The target is the bifunctional pyr operon transcriptional regulator/uracil phosphoribosyltransferase PyrR from Bacteroidota.

Target sequence: MQVLLSAKELNEAISNLAAALYKAHRNDDEVVYVGIQQGGAVLGANIVAALQKLEGSKQIQYGQLDITFYRDDIRNEILTPDTMNLPFSIENKIVVLIDDVLFTGRTIKAALDVLLDYGRPAKVELCVLIDRKEHRQFPIQADHVGKTIETTKTDKVKLVNGEVVLL

Starting minibinder, 73 residues: QRRPTILELLRQFMRENVDADEPWEEFIRFLERHGRPVPNLFQATYYFALFEDEHPDEYREYARRHREAMRRR

Predicted complex (target, then binder):
């Protein structure tokens, strides 16, 4: 087990991502943030909390997306669609998707498909904490990246106890 | 004279470039040549997903023709 980001480095990455999002969208009126369950939703909540401090009184719209039905992981667990929470419209808005680790891009492709069931964003952006660059199976590129790493296909990257670890 | 929408340009790209080896990257360059802001790869992937959602029959026809063109190589 190797620590890729200590708790301090993770907090710094979250702060840096929040600052980048603030700078990118300070003049945009209709921006919403969507975390991809599971790890992306937890990370997204932390990033949005940091972003809220930068915005001050402006309320940040944040929701979560469950992509279970679109991942083709069907093994009789059919009953999780009610865990999604998008309490706002995405129609004609800038949607920032947030995930913890970008690997093959499969999760992000599924998230796009799910998102289109909810509306038609004017623009989409991708924010990820960890970019594992060498293994794309889909044409996916992040707009904001916490840290880029090189890994093998058998490596596992996880957010555990406030750290990012390579297994 | 009205500028075409991104989806109208994507439709045009699909007709003119059915044999594109890397459609997403080539569509990005196509947009640049048409004087449009240059998207990154994720934004291009979104445009293709949006086109498929809005014009599923056209997309299926394009996908079929594209697969056929790739087999001829």
């Amino acid at each position: 087990m190797q620590v890729l980001l200590s708790a301090k480095e993770l907090n710094e990455a979250i702060s840096n991502l929040a600052a980048a999002l603030y700078k990118a969208h300070r003049n945009d009126d209709e921006v919403v943030y969507v975390g991809i369950q599971q790890g992306g939703a937890v990370l997204g909540a932390n990033i949005v909390a940091a972003l809220q401090k930068l915005e001050g009184s402006k309320q940040i719209q944040y929701g979560q997306l469950d992509i279970t039905f679109y991942r083709d992981d069907i093994r009789n667990e059919i009953l999780t669609p009610d865990t999604m929470n998008l309490p706002f419209s995405i129609e004609n808005k800038i949607v920032v998707l947030i995930d913890d680790v970008l690997f093959t891009g499969r999760t992000i492709k599924a998230a796009l498909d799910v998102l289109l069931d909810y509306g038609r964003p004017a623009k989409v952006e991708l924010c990820v904490l960890i970019d594992r660059k060498e293994h794309r199976q889909f044409p996916i590129q992040a707009d904001h990246v916490g840290k880029t790493i090189e890994t093998t296909k058998t490596d596992k990257v996880k957010l555990v106890n406030g750290e990012v670890v390579l297994l | 004279q009205r500028r075409p929408t991104i989806l109208e340009l994507l439709r045009q790209f699909m007709r003119e470039n059915v044999d594109a080896d890397e459609p997403w990257e080539e569509f990005i360059r196509f947009l640049e040549r048409h004087g449009r802001p240059v998207p990154n790869l994720f934004q291009a992937t979104y445009y293709f997903a949006l086109f498929e959602d809005e014009h599923p029959d056209e997309y299926r026809e394009y996908a079929r023709r594209h697969r056929e063109a790739m087999r001829r190589r």

Every structure and every change in binding described here is a prediction, not a measurement.

## Design 1: F42P

Predicted binding after F42P is worse than that of the starting design. F42, on the binder's helix 3, nestles among target I108 and L112 from a helix, V124, E125 and L126 from a strand, and I140 from a loop. The variant cannot be placed reliably, but proline probably fills less of this largely hydrophobic site and may distort the binder's helix.

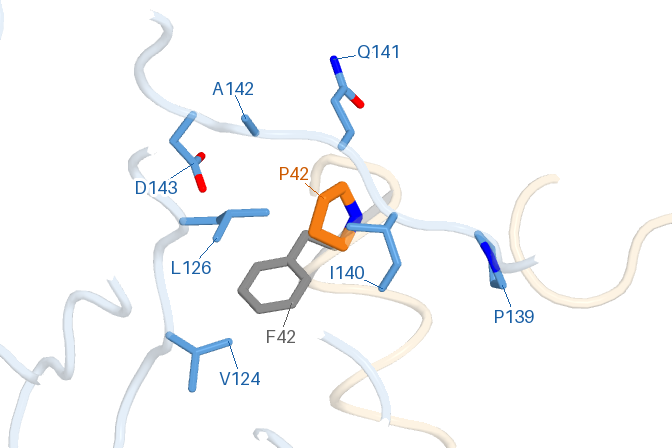
F42P laid onto the earlier pose, with the old side chain gray, the new one orange and target residues, including V124, L126 and I140, blue. These views use one predicted model apiece and draw its polar contacts as dashes; the text counts only contacts that most of the models share.

## Design 2: E54S

The E54S variant, set against the starting design, is predicted to be a weaker binder. E54, farther along binder helix 3, forms a salt bridge with R120 in a target loop. How the variant sits is uncertain, but short, neutral serine cannot supply that charge pairing.

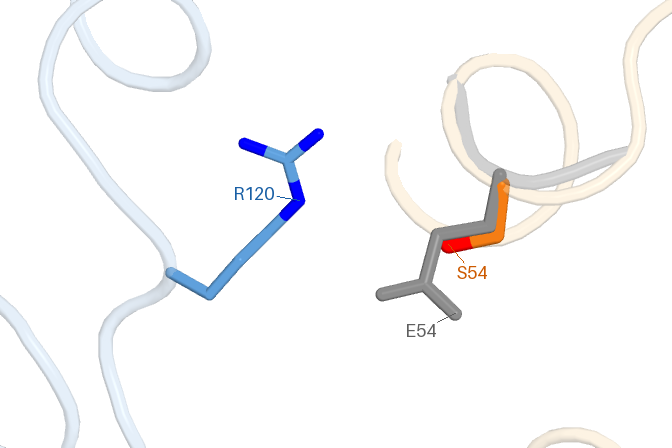
E54S laid onto the earlier pose beside target R120.

## Design 3: N40S

The model says N40S greatly strengthens the interface. This binder loop residue hydrogen bonds to target D143 both before and after the mutation. Nearby, binder F42 gains contact with target L97, while binder T45 stops packing against target P139. The smaller serine may let helix 3 settle differently, though these shifts hardly explain so large a gain. N40S is carried forward.

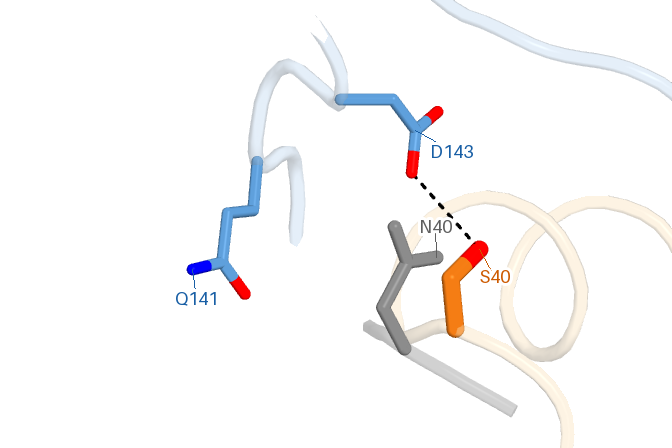
N40S with target Q141 and D143.

## Design 4: F42M

F42M is predicted to destabilize the complex severely relative to the best design so far, the N40S variant. Methionine keeps the position hydrophobic, but offers a flexible chain where a rigid ring lay among target residues such as L112, V124 and L126. That flexibility may be costly, although there is no dependable structure to confirm it.

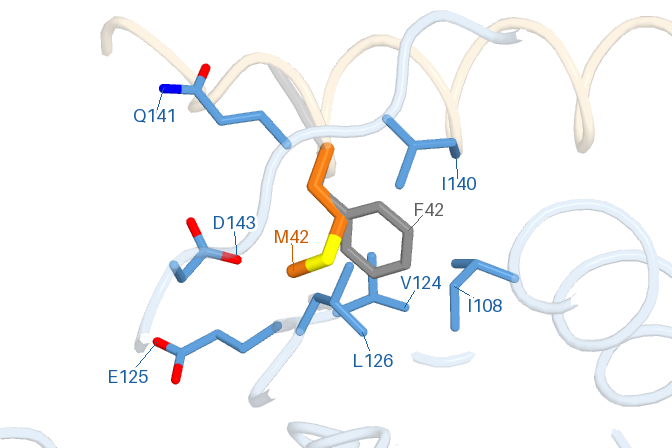
F42M overlaid on the earlier pose near target I108, V124, L126 and I140.

## Design 5: T45V

Computed binding after T45V is far worse than that of the best design so far. T45, on binder helix 3, hydrogen bonds to the backbone of target P139. Valine has nearly the same shape but no hydroxyl. The variant's placement is unresolved, yet the comparison suggests that this hydrogen bond matters.

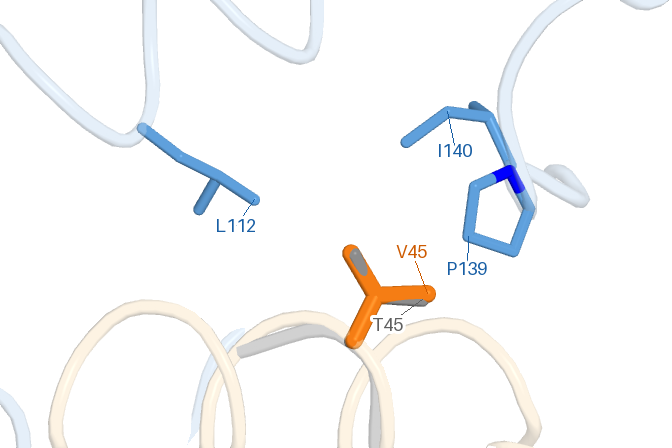
T45V laid onto the earlier pose near target L112, P139 and I140.

## Design 6: L41F/D53I/E54K

The L41F/D53I/E54K variant is predicted to be a much weaker binder than the best design so far. Before these helix 3 mutations, L41 rests against target P139 and Q141, D53 touches target L116, and both D53 and E54 form salt bridges with target R120. Removing both acids and putting lysine near that arginine is plausibly unfavorable, and phenylalanine may crowd its site. No clear arrangement emerges, and the effects cannot be separated.

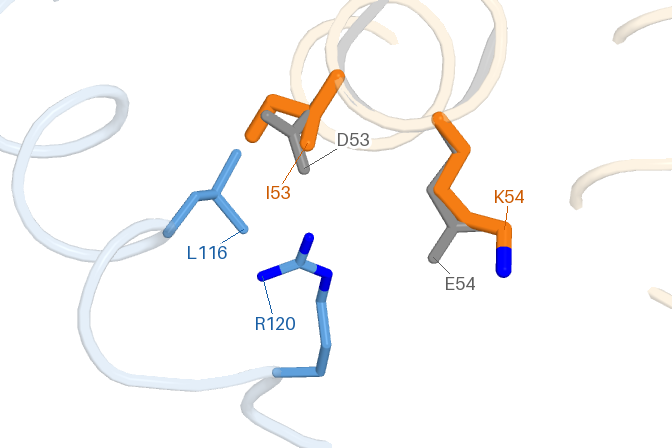
D53I and E54K overlaid on the earlier pose beside target L116 and R120.

## Design 7: W24M/F42M/D53L

The model says W24M/F42M/D53L weakens the interface relative to the best design so far. On binder helix 2, M24 meets target P139 as tryptophan did. Binder M42 keeps most of phenylalanine's neighbors but misses target L97. Binder L53 lies against target L116 and R120 without aspartate's salt bridge, and binder L50 loses its contact with that arginine.

Any of these losses could contribute. The contacts do not explain why the penalty is smaller than for F42M alone.

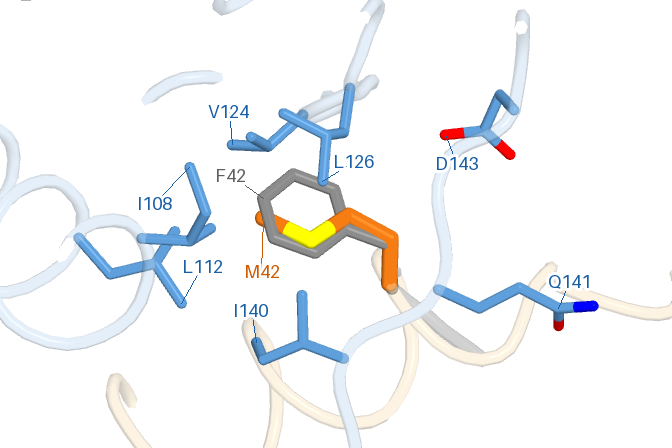
F42M among target I108, L112, V124, L126 and I140.

## Design 8: W24M/Y46L/A49I

The computed outcome of W24M/Y46L/A49I is a far less stable complex than the best design so far forms. Y46, on binder helix 3, lies against target L116, P121 and V124 and hydrogen bonds to the P121 backbone. Leucine has neither its ring nor its hydroxyl. Isoleucine adds bulk where binder A49 only grazes target L116, and methionine replaces the binder's tryptophan beside target P139. With the variant's position in doubt, all three remain possible causes.

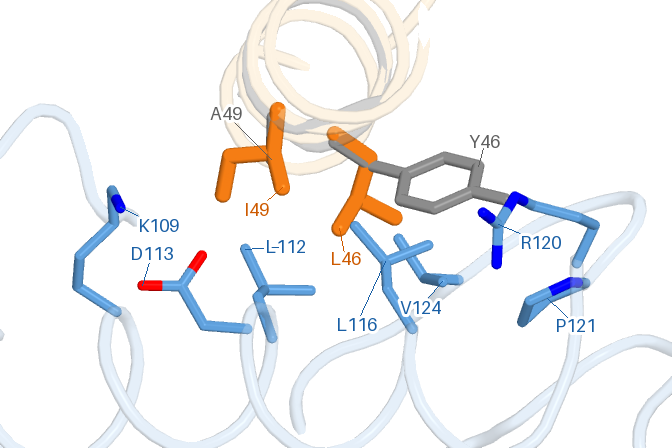
Y46L and A49I laid onto the earlier pose near target L112, L116, P121 and V124.

## Design 9: F42L/T45I/Y46R

Predicted binding after F42L/T45I/Y46R is much poorer than that of the best design so far. Binder helix 3 loses the ring at 42 and the hydroxyls that reach the target backbone at P139 and P121. It also gains a charge where tyrosine faced hydrophobic target L116 and V124. Each change could hurt, but the model offers no trustworthy structure for judging among them.

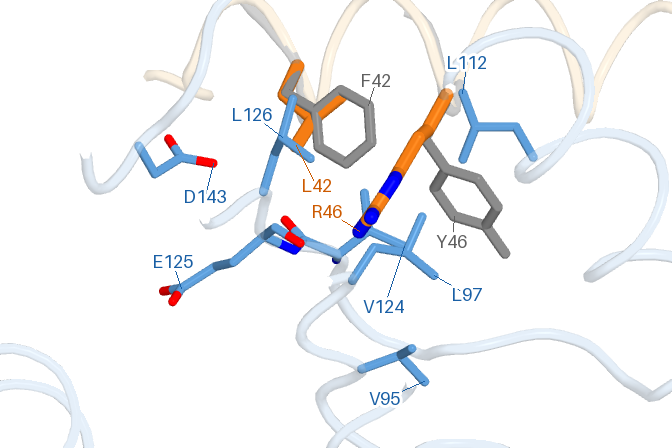
F42L and Y46R overlaid on the earlier pose near target L97, L112, V124 and L126.

## Design 10: Y46F

Set against the best design so far, the Y46F variant is expected to be a weaker binder. Phenylalanine retains the contacts with target L116, P121 and V124, and even adds L112, but cannot hydrogen bond to the P121 backbone. Because only the hydroxyl is removed, this is good evidence that the bond contributes something that ring packing does not replace.

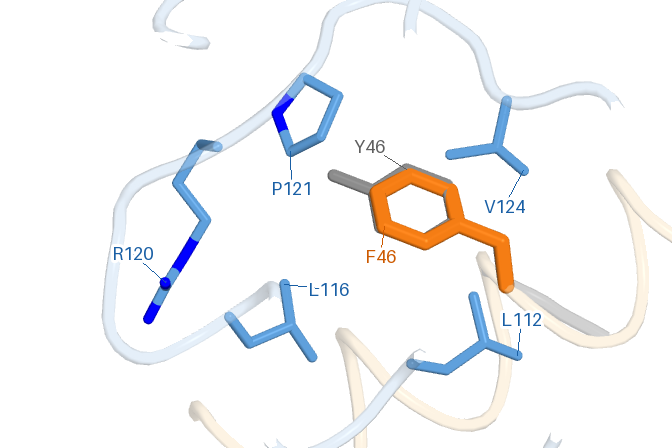
Y46F with target L112, L116, P121 and V124.

## Design 11: F42I

The model says F42I strengthens the interface over the best design so far. Isoleucine still touches target L112, V124, E125 and L126, while giving up L97, I108 and I140. Its neighbors gain: binder L41 now reaches target I140, and binder T45 packs against target L112 and P139.

A compact, beta-branched side chain may let this stretch of helix sit more snugly, without methionine's flexibility or proline's backbone constraints. The best design so far now carries N40S/F42I.

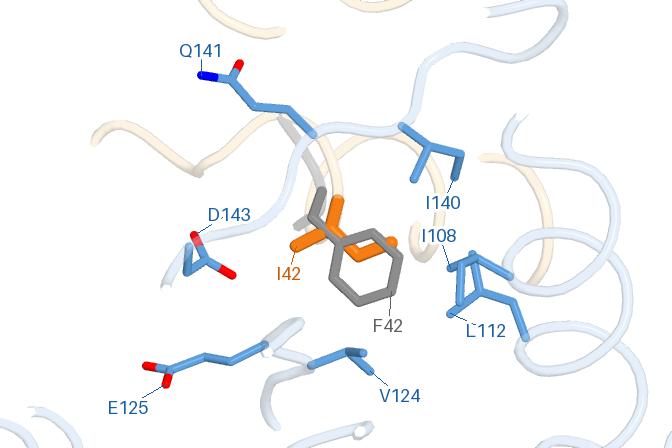
F42I with target I108, L112, V124, E125 and I140.

## Design 12: L41V/Y46L/A49Q

L41V/Y46L/A49Q is predicted to destabilize the complex greatly compared with N40S/F42I. Valine shortens the binder side chain that covers target P139, I140 and Q141. Leucine again removes the tyrosine's bond to target P121, and glutamine needs more room than the alanine that skims target D113 and L116. The bound geometry is uncertain. The result agrees with a need for binder Y46 but does not isolate it.

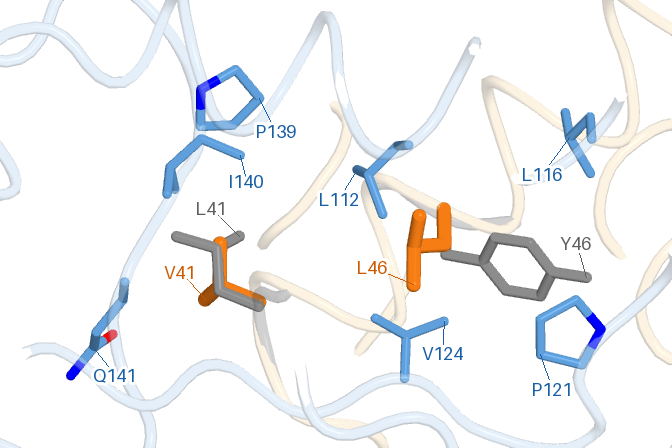
Y46L and L41V laid onto the earlier pose near target L116, P121, P139 and Q141.

## Design 13: E54Y

Modelled binding after E54Y is far worse than that of the best design so far. The mutation removes the binder's glutamate from its salt bridge with target R120, and no reliable pose results. Small serine and large tyrosine both fare poorly here, which points to the missing negative charge as their shared problem.

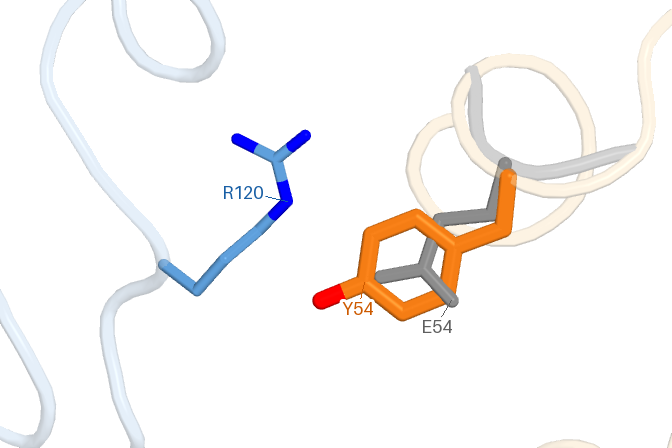
E54Y overlaid on the earlier pose beside target R120.

## Design 14: L50F

The L50F variant is predicted to be a much weaker binder than the best design so far. L50, on binder helix 3, leans against target R120. A broad, rigid ring might crowd that arginine or disturb its salt bridges, though the variant is too poorly placed to show this.

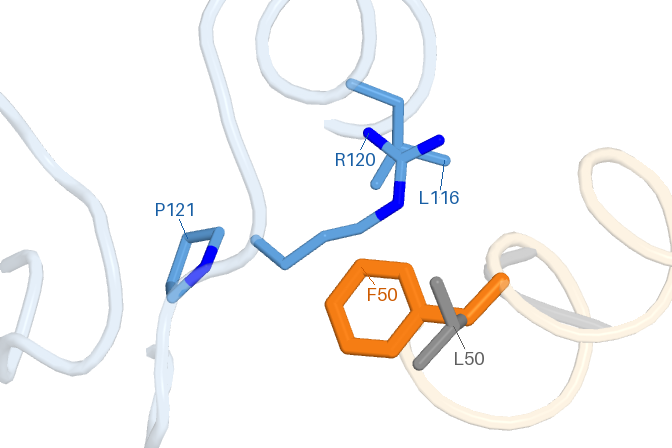
L50F laid onto the earlier pose near target L116, R120 and P121.

## Design 15: W24H

The model says W24H sharply weakens the interface relative to the best design so far. Binder W24 reaches from helix 2 to target P139, a common pairing of an aromatic ring with proline. Histidine is smaller and more polar, but without a credible bound structure the cause of the drop stays open.

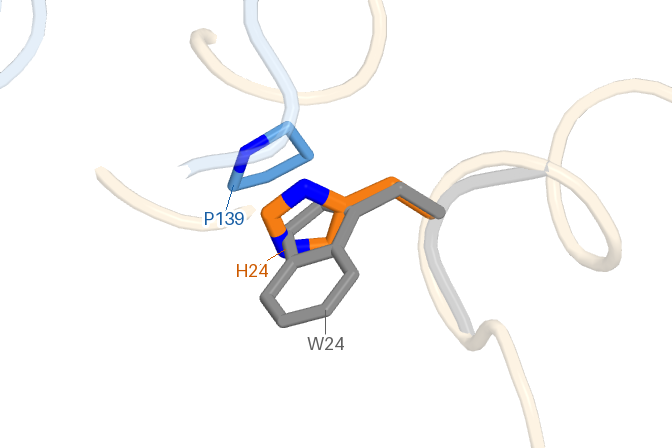
W24H overlaid on the earlier pose beside target P139.

## Design 16: W24Q/E25R/D53H

The computed outcome of W24Q/E25R/D53H is a more stable complex than the best design so far forms. Binder Q24 keeps the contact with target P139, so tryptophan is not essential in this setting. Binder R25 brushes target Q141, whereas glutamate had no lasting contact. Binder H53 stays against target L116 and replaces the salt bridge to target R120 with a hydrogen bond. Elsewhere, binder T45 shifts its packing from target P139 to I140, and binder L50 eases away from target R120.

Histidine may suit a site that offers both a hydrophobic and a polar partner, but no single mutation can take the credit. All three are carried forward with N40S/F42I.

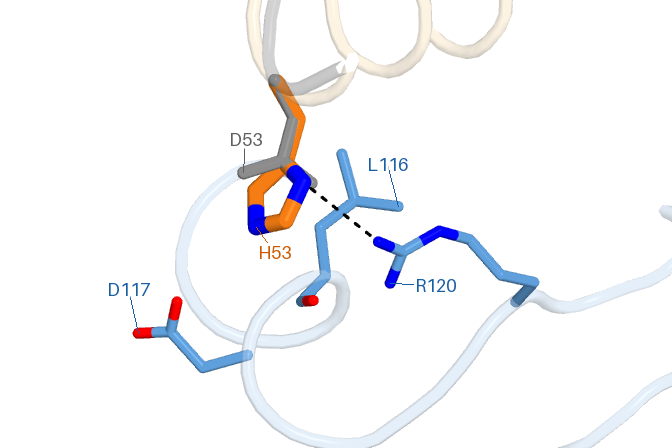
D53H with target L116, D117 and R120.

## Design 17: I42M

Predicted binding after I42M is far worse than that of the updated best design so far. Binder I42 sits against target L112, V124, E125, L126 and I140, while the methionine variant has no well-defined placement. Methionine alone has now fared badly in place of both phenylalanine and isoleucine, suggesting that this site responds to shape as well as hydrophobicity.

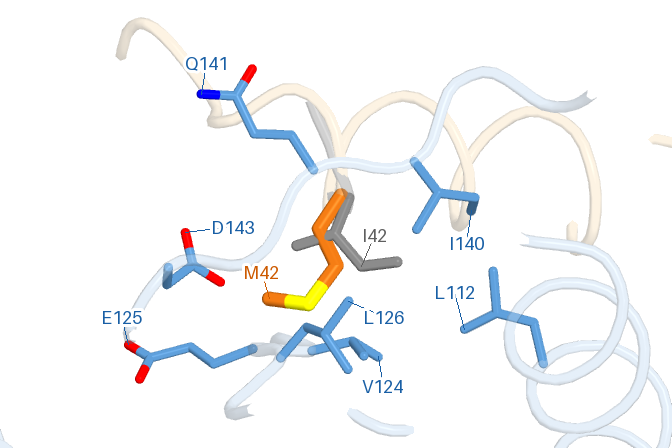
I42M laid onto the earlier pose near target L112, V124, L126 and I140.

## Design 18: L50G

Set against the best design so far, the L50G variant is expected to be a far weaker binder. Binder L50 now makes only glancing contact with target L116 and R120, so lost packing explains little, and the variant's own contacts are uncertain. Glycine tends to destabilize helices, and may loosen the stretch that presents binder Y46, H53 and E54.

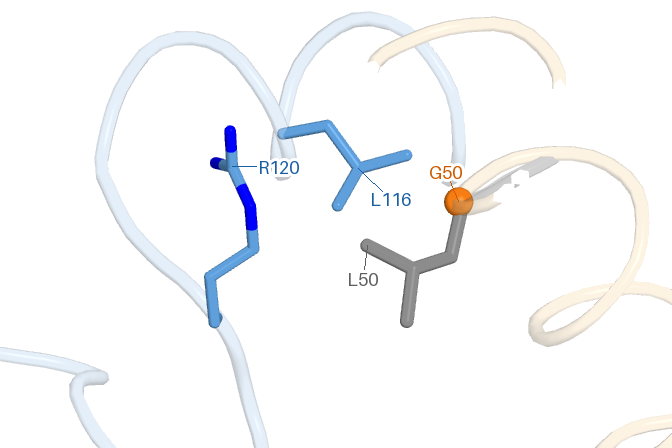
L50G overlaid on the earlier pose near target L116 and R120.

## What this target wants from a binder

The overall best is design 16, which carries W24Q/E25R/N40S/F42I/D53H and is predicted to bind far better than the starting design.

Final sequence: QRRPTILELLRQFMRENVDADEPQREFIRFLERHGRPVPSLIQATYYFALFEHEHPDEYREYARRHREAMRRR

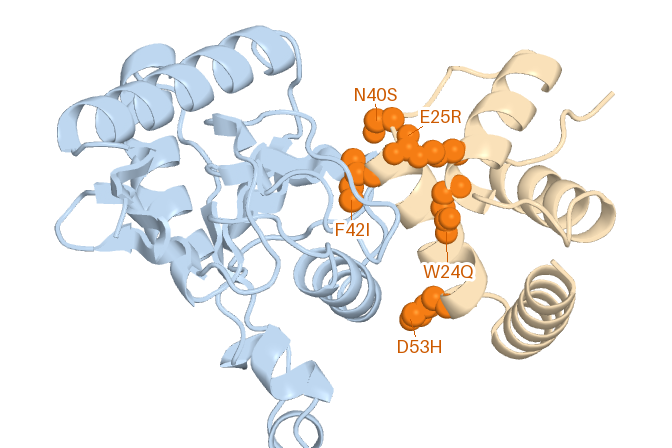
The whole final complex, with the target pale blue, the binder pale orange and the side chains that differ from the start as orange spheres.

The predictions favor an interface carried by binder helix 3. L41 covers the target loop from P139 to Q141, and position 42 faces target L112, V124 and L126, where isoleucine does best among the residues tried. Around them, binder Q43, T45 and Y46 hydrogen bond to the target backbone at V124, P139 and P121, respectively. Single mutations support keeping the hydroxyls of T45 and Y46, while Q43 is untested.

At target R120, the predictions favor glutamate at binder position 54, with a polar partner at 53 and leucine at 50. They also favor serine at binder position 40, although its bond to target D143 is not evident in the final complex. Binder Q24, R25 and H53 are supported only as a group. Binder E52 remains near the like charge of target D113, with untested consequences.

On the binder, the predictions argue against proline or methionine at 42, phenylalanine or glycine at 50, histidine at 24, and mutations that remove the hydroxyls at 45 and 46 or the negative charge at 54.